Engineer: The target is a PRC-barrel domain-containing protein from Brassicaceae, possibly a single domain of it: MASKSSSVPHASDHKFQKSTEDRMAILVNRVGEVTGLVHTSSLYWNSIKFFAKDEVSRGIFYALPDKYKLKYLERTIEGYNELDDDDDY

The starting nanobody, numbered sequentially along its chain, is: QLQLVESGGGLVQPGGSLRLSCEASGFTYSDDPYYWYRQAPGKQRELVAFIFLEDLKLYADSVKGRFTISRDNAKNTVYLQMNSLRPEDTAIYYCAKKERRRLTAVIYWGKGTPVTVSS

Co-folded model of the target and the binder:
């Protein structure tokens, strides 16, 4: 039963908000649609991980034409090492 | 080590033009993505323009039609041509490149070049 204490319909605790889960579902779906990307690859999982944390790069990924998406992942993500080696090349 | 150096900022009247340069030193690939950001006083840093590959360019809605990003790979330099400047374009402009091999984004930033648009 929703609270009726005022004319404001929204309580401070808004249970409907699933925006984080919705945004992650969209991200996973969009990365999964990239032509040529193998879903068991480190590139696939690292792309999801990276875009979850970086809104700007995620927005660019969404805006890119599909034919460029794999190349973008390769140039931005590929070769990631969880040890985070700092190569000088 | 990759370094980015911006230049070309300054004071300009509304309606004027400026061309910013971002010279990269160190190893880069010719088709790496590059970014121009700006940060106005009291605001968050925002993406202005993006270039990837030879001719793939994206712009913030607030600058479409007025700003053009371009690249000269022989000079290892990225440009931002800014036309029809407005007072709201006043900001420090930064060139950036994200580290290609990291999940935690480490962004290489230039020192920034200030642009002031004032009558």
């Amino acid at each position: 039963m929703a609270s009726k204490s005022s004319s404001v319909p929204h309580a401070s605790d808004h249970k409907f908000q699933k925006s984080t889960e919705d945004r992650m579902a969209i991200l996973v779906n969009r990365v999964g649609e990239v032509t040529g990307l193998v879903h068991t690859s480190s590139l696939y999982w690292n792309s999801i991980k990276f875009f979850a944390k970086d809104e700007v790069s995620r927005g660019i990924f969404y805006a890119l034409p599909d034919k460029y998406k794999l190349k973008y992942l390769e140039r931005t993500i590929e070769g990631y090492n969880e040890l985070d080696d700092d190569d000088d090349y | 080590q990759l370094q980015l150096v911006e230049s070309g900022g300054g004071l300009v009247q509304p309606g004027g033009s400026l061309r910013l340069s971002c010279e990269a030193s160190g190893f880069t690939y010719s088709d790496d993505p590059y970014y121009w950001y700006r940060q106005a006083p009291g605001k968050q840093r925002e993406l202005v323009a993006f270039i990837f590959l030879e001719d793939l360019k994206l712009y913030a809605d607030s600058v479409k039609g007025r700003f053009t990003i371009s690249r000269d790979n022989a000079k290892n330099t990225v440009y931002l041509q800014m036309n029809s400047l407005r007072p709201e374009d006043t900001a420090i402009y930064y060139c950036a490149k994200k580290e290609r091999r990291r999940l935690t984004a480490v962004i290489y930033w230039g020192k920034g070049t200030p642009v002031t648009v004032s009558s």

Analyst: Every structure and binding outcome here comes from a computed prediction, not a measurement.

Engineer: After the binder edits L56->V in CDR2 and L103->R in CDR3, does it bind more or less avidly?

Analyst: More avidly, the prediction suggests, so this becomes the baseline. The starting design has no reliable placement on the target. Now V56 rests against target Y68, while R103 grazes target N81 and E82. Arginine may suit the acidic tail nearby, but neither edit can be credited alone.

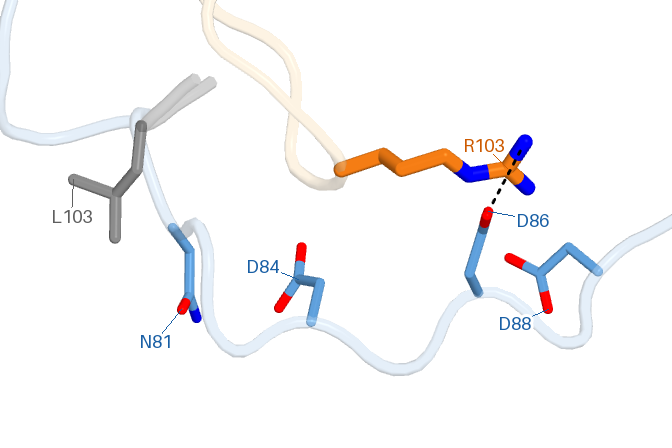
L103->R near target N81, D84, D86 and D88, with the old side chain gray, the new one orange and target residues blue. Only one of the repeated predictions is pictured each time, with dashes for its possible hydrogen bonds; some don't hold up in repeat predictions, and the text doesn't count them.

Engineer: How would L53->F in CDR2 change the interaction?

Analyst: It likely wouldn't change predicted binding, and the baseline stays. Either side chain lies against target Y68 and K71. Elsewhere, gains and losses may cancel: binder Y29 and P33 meet target R75 and binder Y35 hydrogen-bonds to target Y72, but binder L58 and R100 lose their packing with target L64 and R75, respectively.

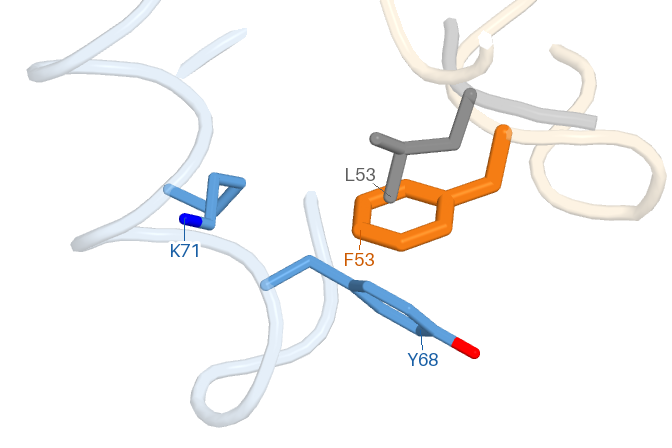
L53->F beside target Y68 and K71.

Engineer: Briefly: L58->W in CDR2 with R103->Y, and binding?

Analyst: The pair is predicted to impair it, so neither stays. L58 sits on a nonpolar helical patch, target I60, A63 and L64, while R103 is peripheral. The variant cannot be placed reliably. Tryptophan may be too bulky for that patch, though either edit could be responsible.

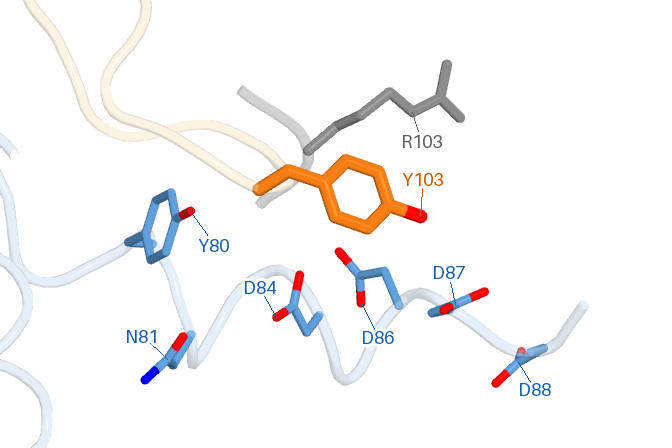
R103->Y near target Y80, N81, D84 and D86 to D88.

Engineer: With F52->Q in CDR2 alongside R103->Y, is binding tighter or looser?

Analyst: Far looser, as modelled, and both are dropped. F52 nestles against target K71, Y72 and R75, whereas the variant has no dependable pose. Glutamine probably replaces that broad ring poorly, but this trial doesn't isolate it.

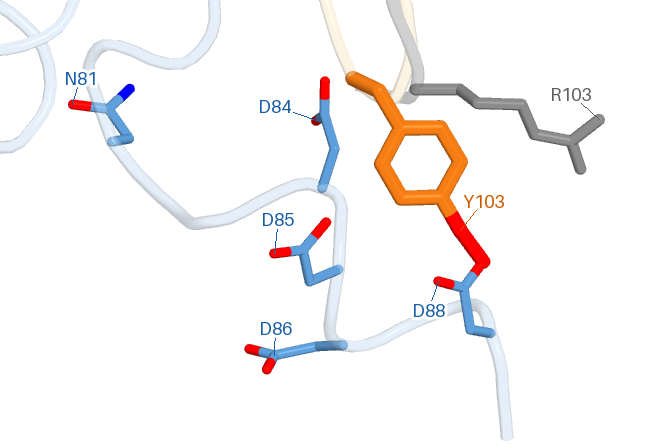
R103->Y near target N81, D84, D85, D86 and D88.

Engineer: What would F52->Y alone do to the interaction?

Analyst: It would weaken it greatly, by prediction, so F52 stays. Just one added hydroxyl leaves the binder's placement uncertain. The site formed by target K71, Y72 and R75 may lack room or a partner for a polar group.

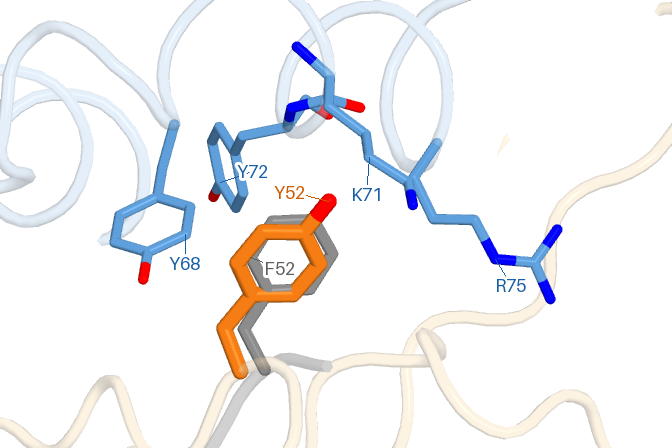
F52->Y among target Y68, K71, Y72 and R75.

Engineer: And the effect of F50->H, in the binder's CDR2?

Analyst: It severely impairs predicted binding and is discarded. Binder F50 lies against target I60 and Y72, and with histidine no convincing pose emerges. A smaller, more polar ring presumably covers that hydrophobic surface less well.

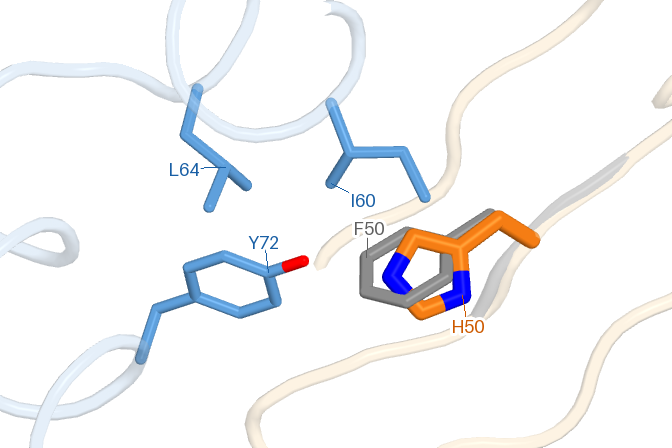
Binder F50->H, overlaid on the earlier pose, with target I60, L64 and Y72.

Engineer: After K98->R in CDR3, does the binder hold on more or less avidly?

Analyst: More avidly, according to the prediction, and R98 joins the baseline. Lysine forms a salt bridge with target D54 and a hydrogen bond to target S57. Arginine gives up the bridge, keeps the hydrogen bond and leans on the target's F50 and T76. Packing by its broad, flat tip may outweigh the lost charge pair.

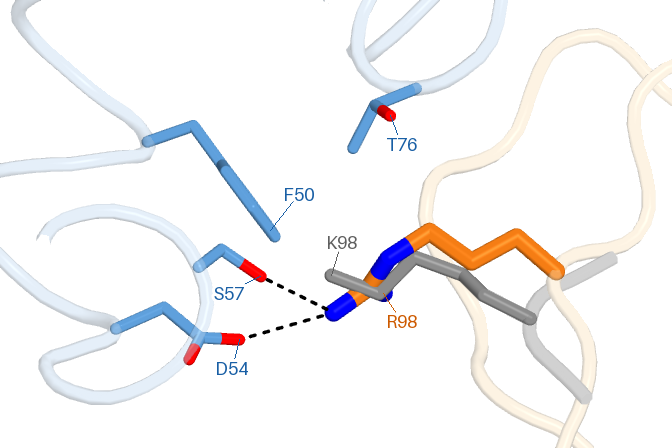
K98->R with target F50, D54, S57 and T76.

Engineer: How would D31->E in CDR1 and A105->S in CDR3 change the interaction?

Analyst: They are expected to strengthen it, and both carry forward. D31 packs and forms a salt bridge with target R75, whereas E31 only brushes target K71 and R75. A105 skims target Y80, but S105 hydrogen-bonds to the backbone of target T76. Binder R100 gains a hydrogen bond to the backbone of target I77 and eases away from the like charge of target R75, and binder R103 pairs backbone to backbone with target G79. Better seating of CDR3 may explain the gain, though the edits aren't separated.

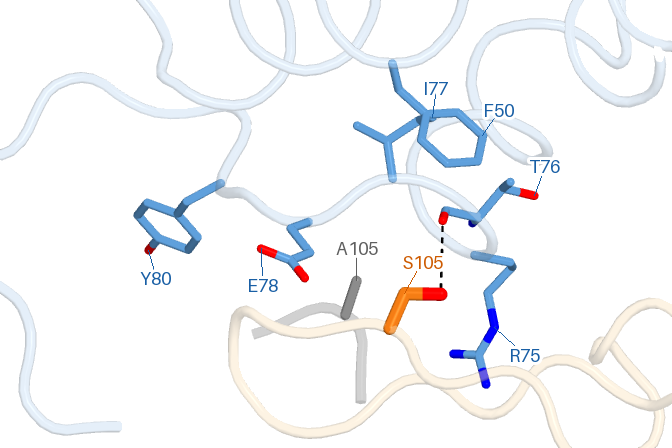
A105->S with target F50, R75 to E78 and Y80.

Engineer: Briefly: L53->F on this baseline, and binding?

Analyst: It impairs predicted binding, so L53 stays. Leucine touches target Y68, and phenylalanine adds K71, with extra packing elsewhere from binder P33, F52 and R98. However, CDR3 loses its hydrogen bonds to the backbone of target I77 and G79. A previously neutral edit may now hurt because those bonds are there to lose.

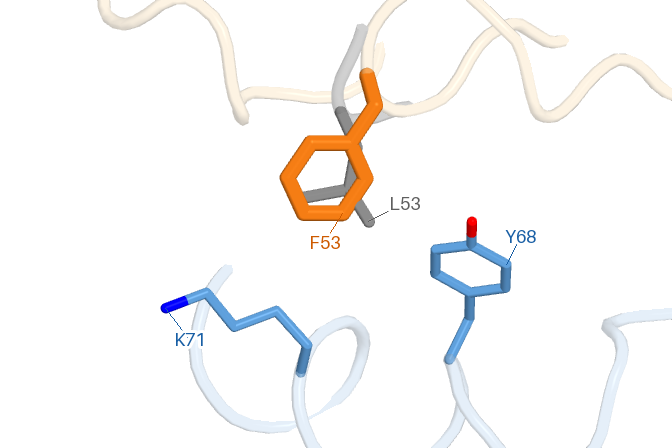
L53->F beside target Y68 and K71.

Engineer: After R100->Y in CDR3, is binding more or less avid?

Analyst: Much less avid, as computed, so R100 remains. Arginine lies along target R75 and hydrogen-bonds to the backbone of target E74, I77 and G79. Tyrosine merely rests on target E78, and binder R103 loses its bond to G79. Tyrosine probably cannot match arginine's spread of hydrogen-bond donors where this helix ends.

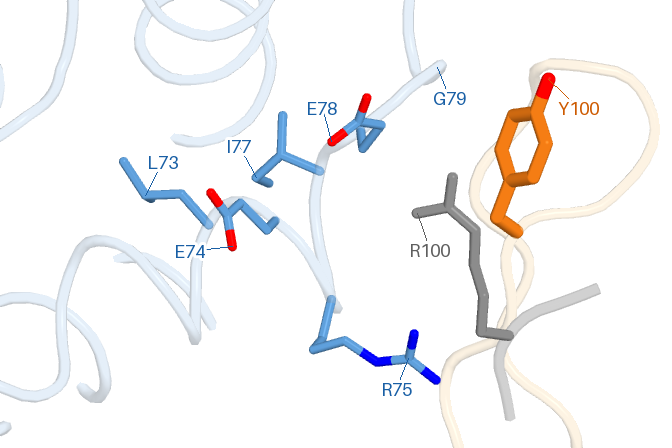
R100->Y with target E74, R75, I77, E78 and G79.

Engineer: How would L58->Y, with T104->R in CDR3, alter the interaction?

Analyst: They would weaken it in the model, and neither is kept. Y58 still meets target I60 and A63 but trades L64 for G59. T104 grazes target E78, and R104 only grazes E78 and G79. Binder R100 also draws close to the positive charge of target R75. Poorer packing or repulsion could each contribute.

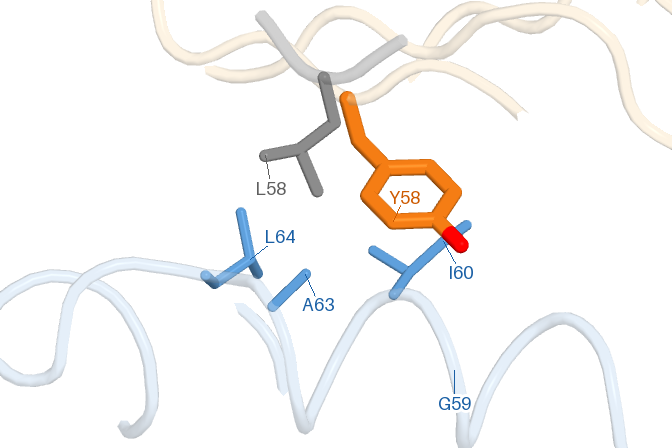
L58->Y with target G59, I60, A63 and L64.

Engineer: In short, what do L53->N and S105->Y do to binding?

Analyst: They sharply impair it, by prediction, and the baseline stands. L53 covers target Y68 and S105 bonds to the backbone of target T76, but the variant has no trustworthy placement. Asparagine may be too polar, tyrosine too large, or both.

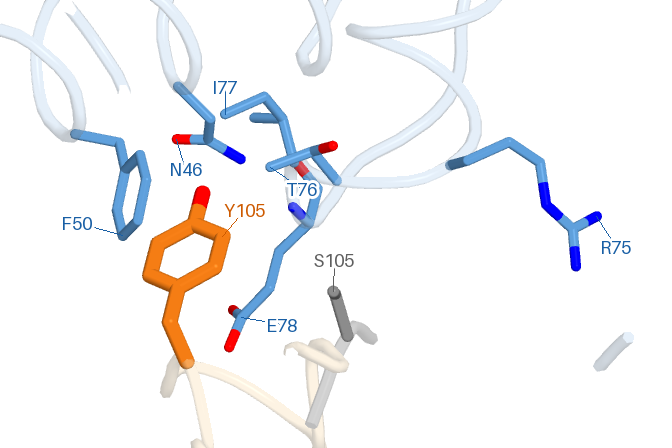
S105->Y, overlaid on the earlier pose, with target N46, F50 and R75 to E78.

Engineer: After R98->N and R102->I, both in CDR3, is the grip tighter or looser?

Analyst: Far looser, the prediction says, so both are dropped. N98 touches target T76 as arginine does, while position 102 exchanges packing with target D88 for a glancing contact with Y80. The binder shifts, losing L58's contact with target L64 and the bonds to target I77 and G79. Removing positive charge near an acidic tail may contribute.

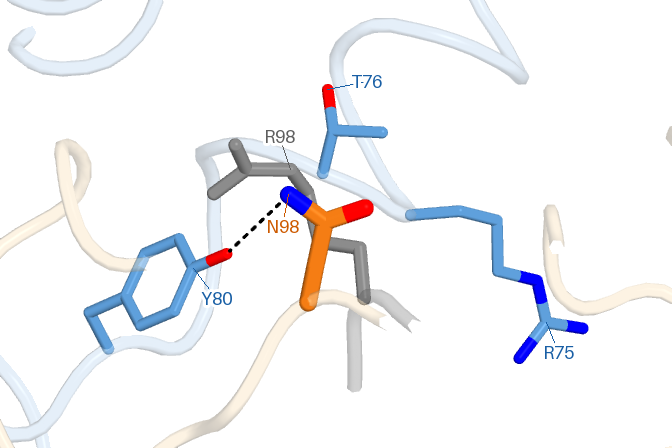
R98->N, with the old binder overlaid on the new pose, near target R75, T76 and Y80.

Engineer: How would R98->G and S105->K change the interaction?

Analyst: They would greatly weaken the modelled interaction, and neither stays. R98 and S105 both engage target T76, and without them the pose is uncertain. Glycine has no side chain to pack, and lysine may not fit serine's space.

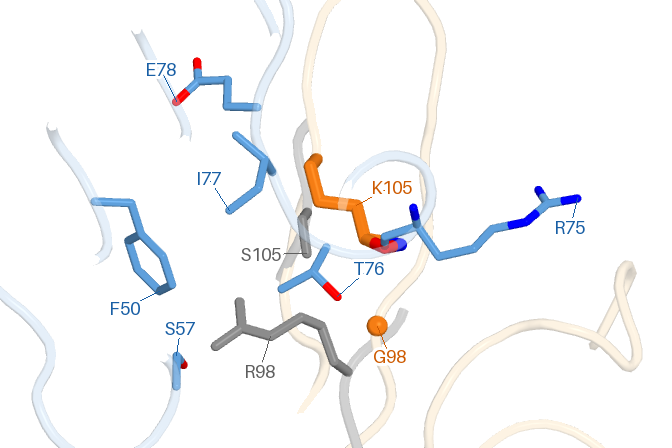
S105->K and R98->G with target F50, S57 and R75 to E78.

Engineer: Briefly: Y29->S in CDR1, and binding?

Analyst: It improves predicted binding and enters the baseline. Both residues only skim target R75, so the local contacts don't explain it. The benefit may be indirect, since binder S105 now also packs against target T76 and hydrogen-bonds to the backbone of target R75.

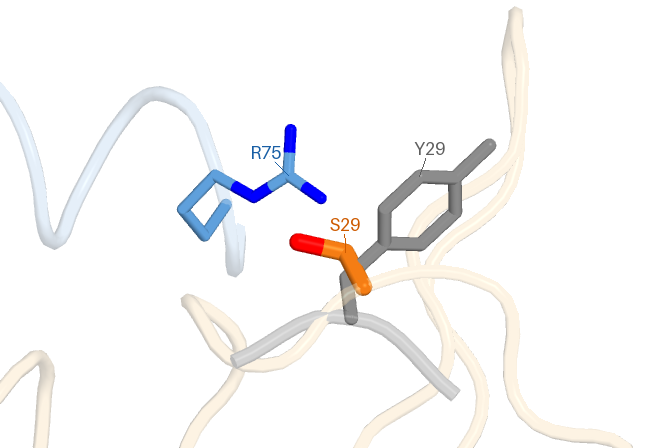
Y29->S near target R75.

Engineer: With F52->Y and L58->N together, does it bind more or less avidly?

Analyst: Far less avidly, as predicted, and the baseline holds. F52 packs against target K71, Y72 and R75, and L58 against target I60, A63 and L64, but the more polar pair yields no reliable pose. F52->Y is damaging alone in its earlier trial, so asparagine's share is unclear.

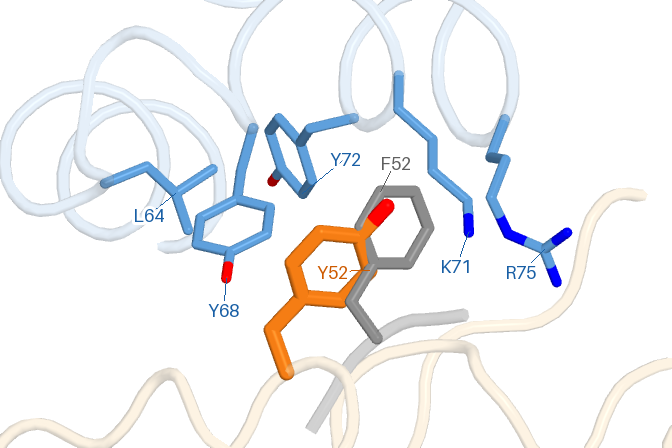
F52->Y with target L64, Y68, K71, Y72 and R75.

Engineer: How would the reversions R98->K and R103->L affect the interaction?

Analyst: They are predicted to weaken it, so both arginines stay. K98 keeps the packing with target T76 and adds a hydrogen bond to its backbone, and binder P33 reaches T76 too. L103 rests on target Y80 in place of R103's backbone bond to target G79. That bond may matter more than the gains, with the side chain influencing it through loop shape.

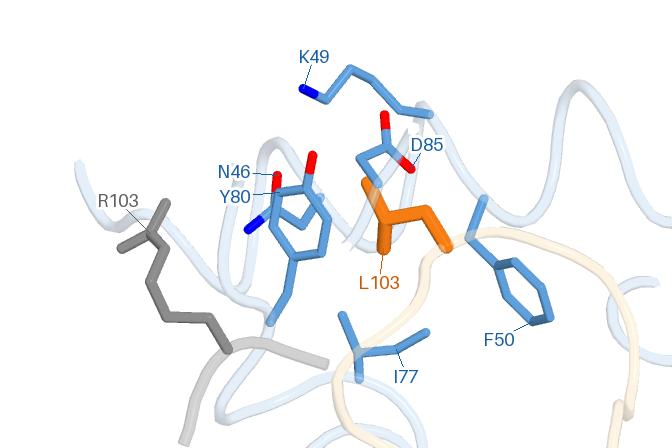
R103->L, with the old binder overlaid on the new pose, near target K49, F50, I77, Y80 and D85.

Engineer: And the effect of L58->M on binding?

Analyst: It impairs it in the model, so L58 stays. Both side chains contact target I60, A63 and L64, but binder S105 loses its hydrogen bond to the backbone of target T76. Leucine's branched shape may seat the binder better than flexible methionine does.

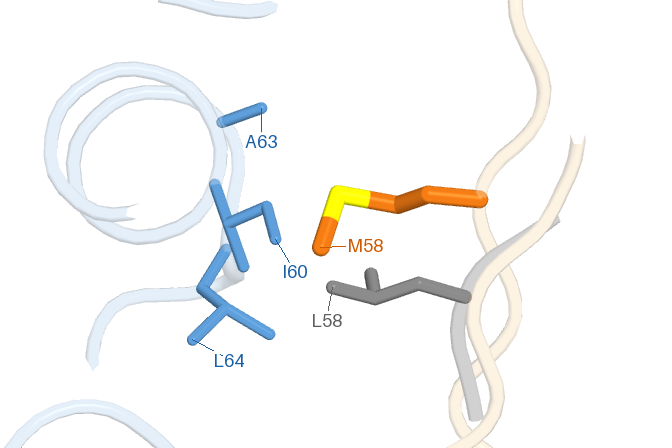
L58->M against target I60, A63 and L64.

Engineer: Which design is best overall?

Analyst: The one carrying Y29->S, D31->E, L56->V, K98->R, L103->R and A105->S. It has a confidently modelled interface and is predicted to bind far better than the start: QLQLVESGGGLVQPGGSLRLSCEASGFTSSEDPYYWYRQAPGKQRELVAFIFLEDVKLYADSVKGRFTISRDNAKNTVYLQMNSLRPEDTAIYYCAKRERRRRTSVIYWGKGTPVTVSS

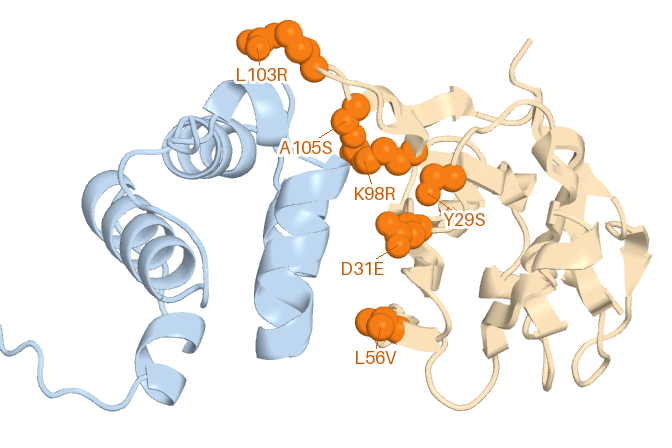
The final complex, with the target pale blue, the binder pale orange and side chains that differ from the start as orange spheres.

Engineer: What does this target want from a binder?

Analyst: The predictions favor a hydrophobic face against the target's helices. That means phenylalanine at binder positions 50 and 52 around target Y72, leucine at 58 on target I60, A63 and L64, and aliphatic L53 and V56 on target Y68. Binder Y35 and framework L47 also cover target I60, though no trial tests them. In the final model, binder E31 and D32 form salt bridges with target K71 and R75, respectively.

In CDR3, they favor arginine at 98 against target T76, with arginines at 100 and 103 and a small serine at 105 supporting hydrogen bonds to the target backbone between R75 and G79. In CDR1, serine is preferred to tyrosine at 29. They disfavor more polar rings at binder 50 and 52, bulkier or more flexible replacements for L58, and extra packing gained at the cost of those backbone bonds.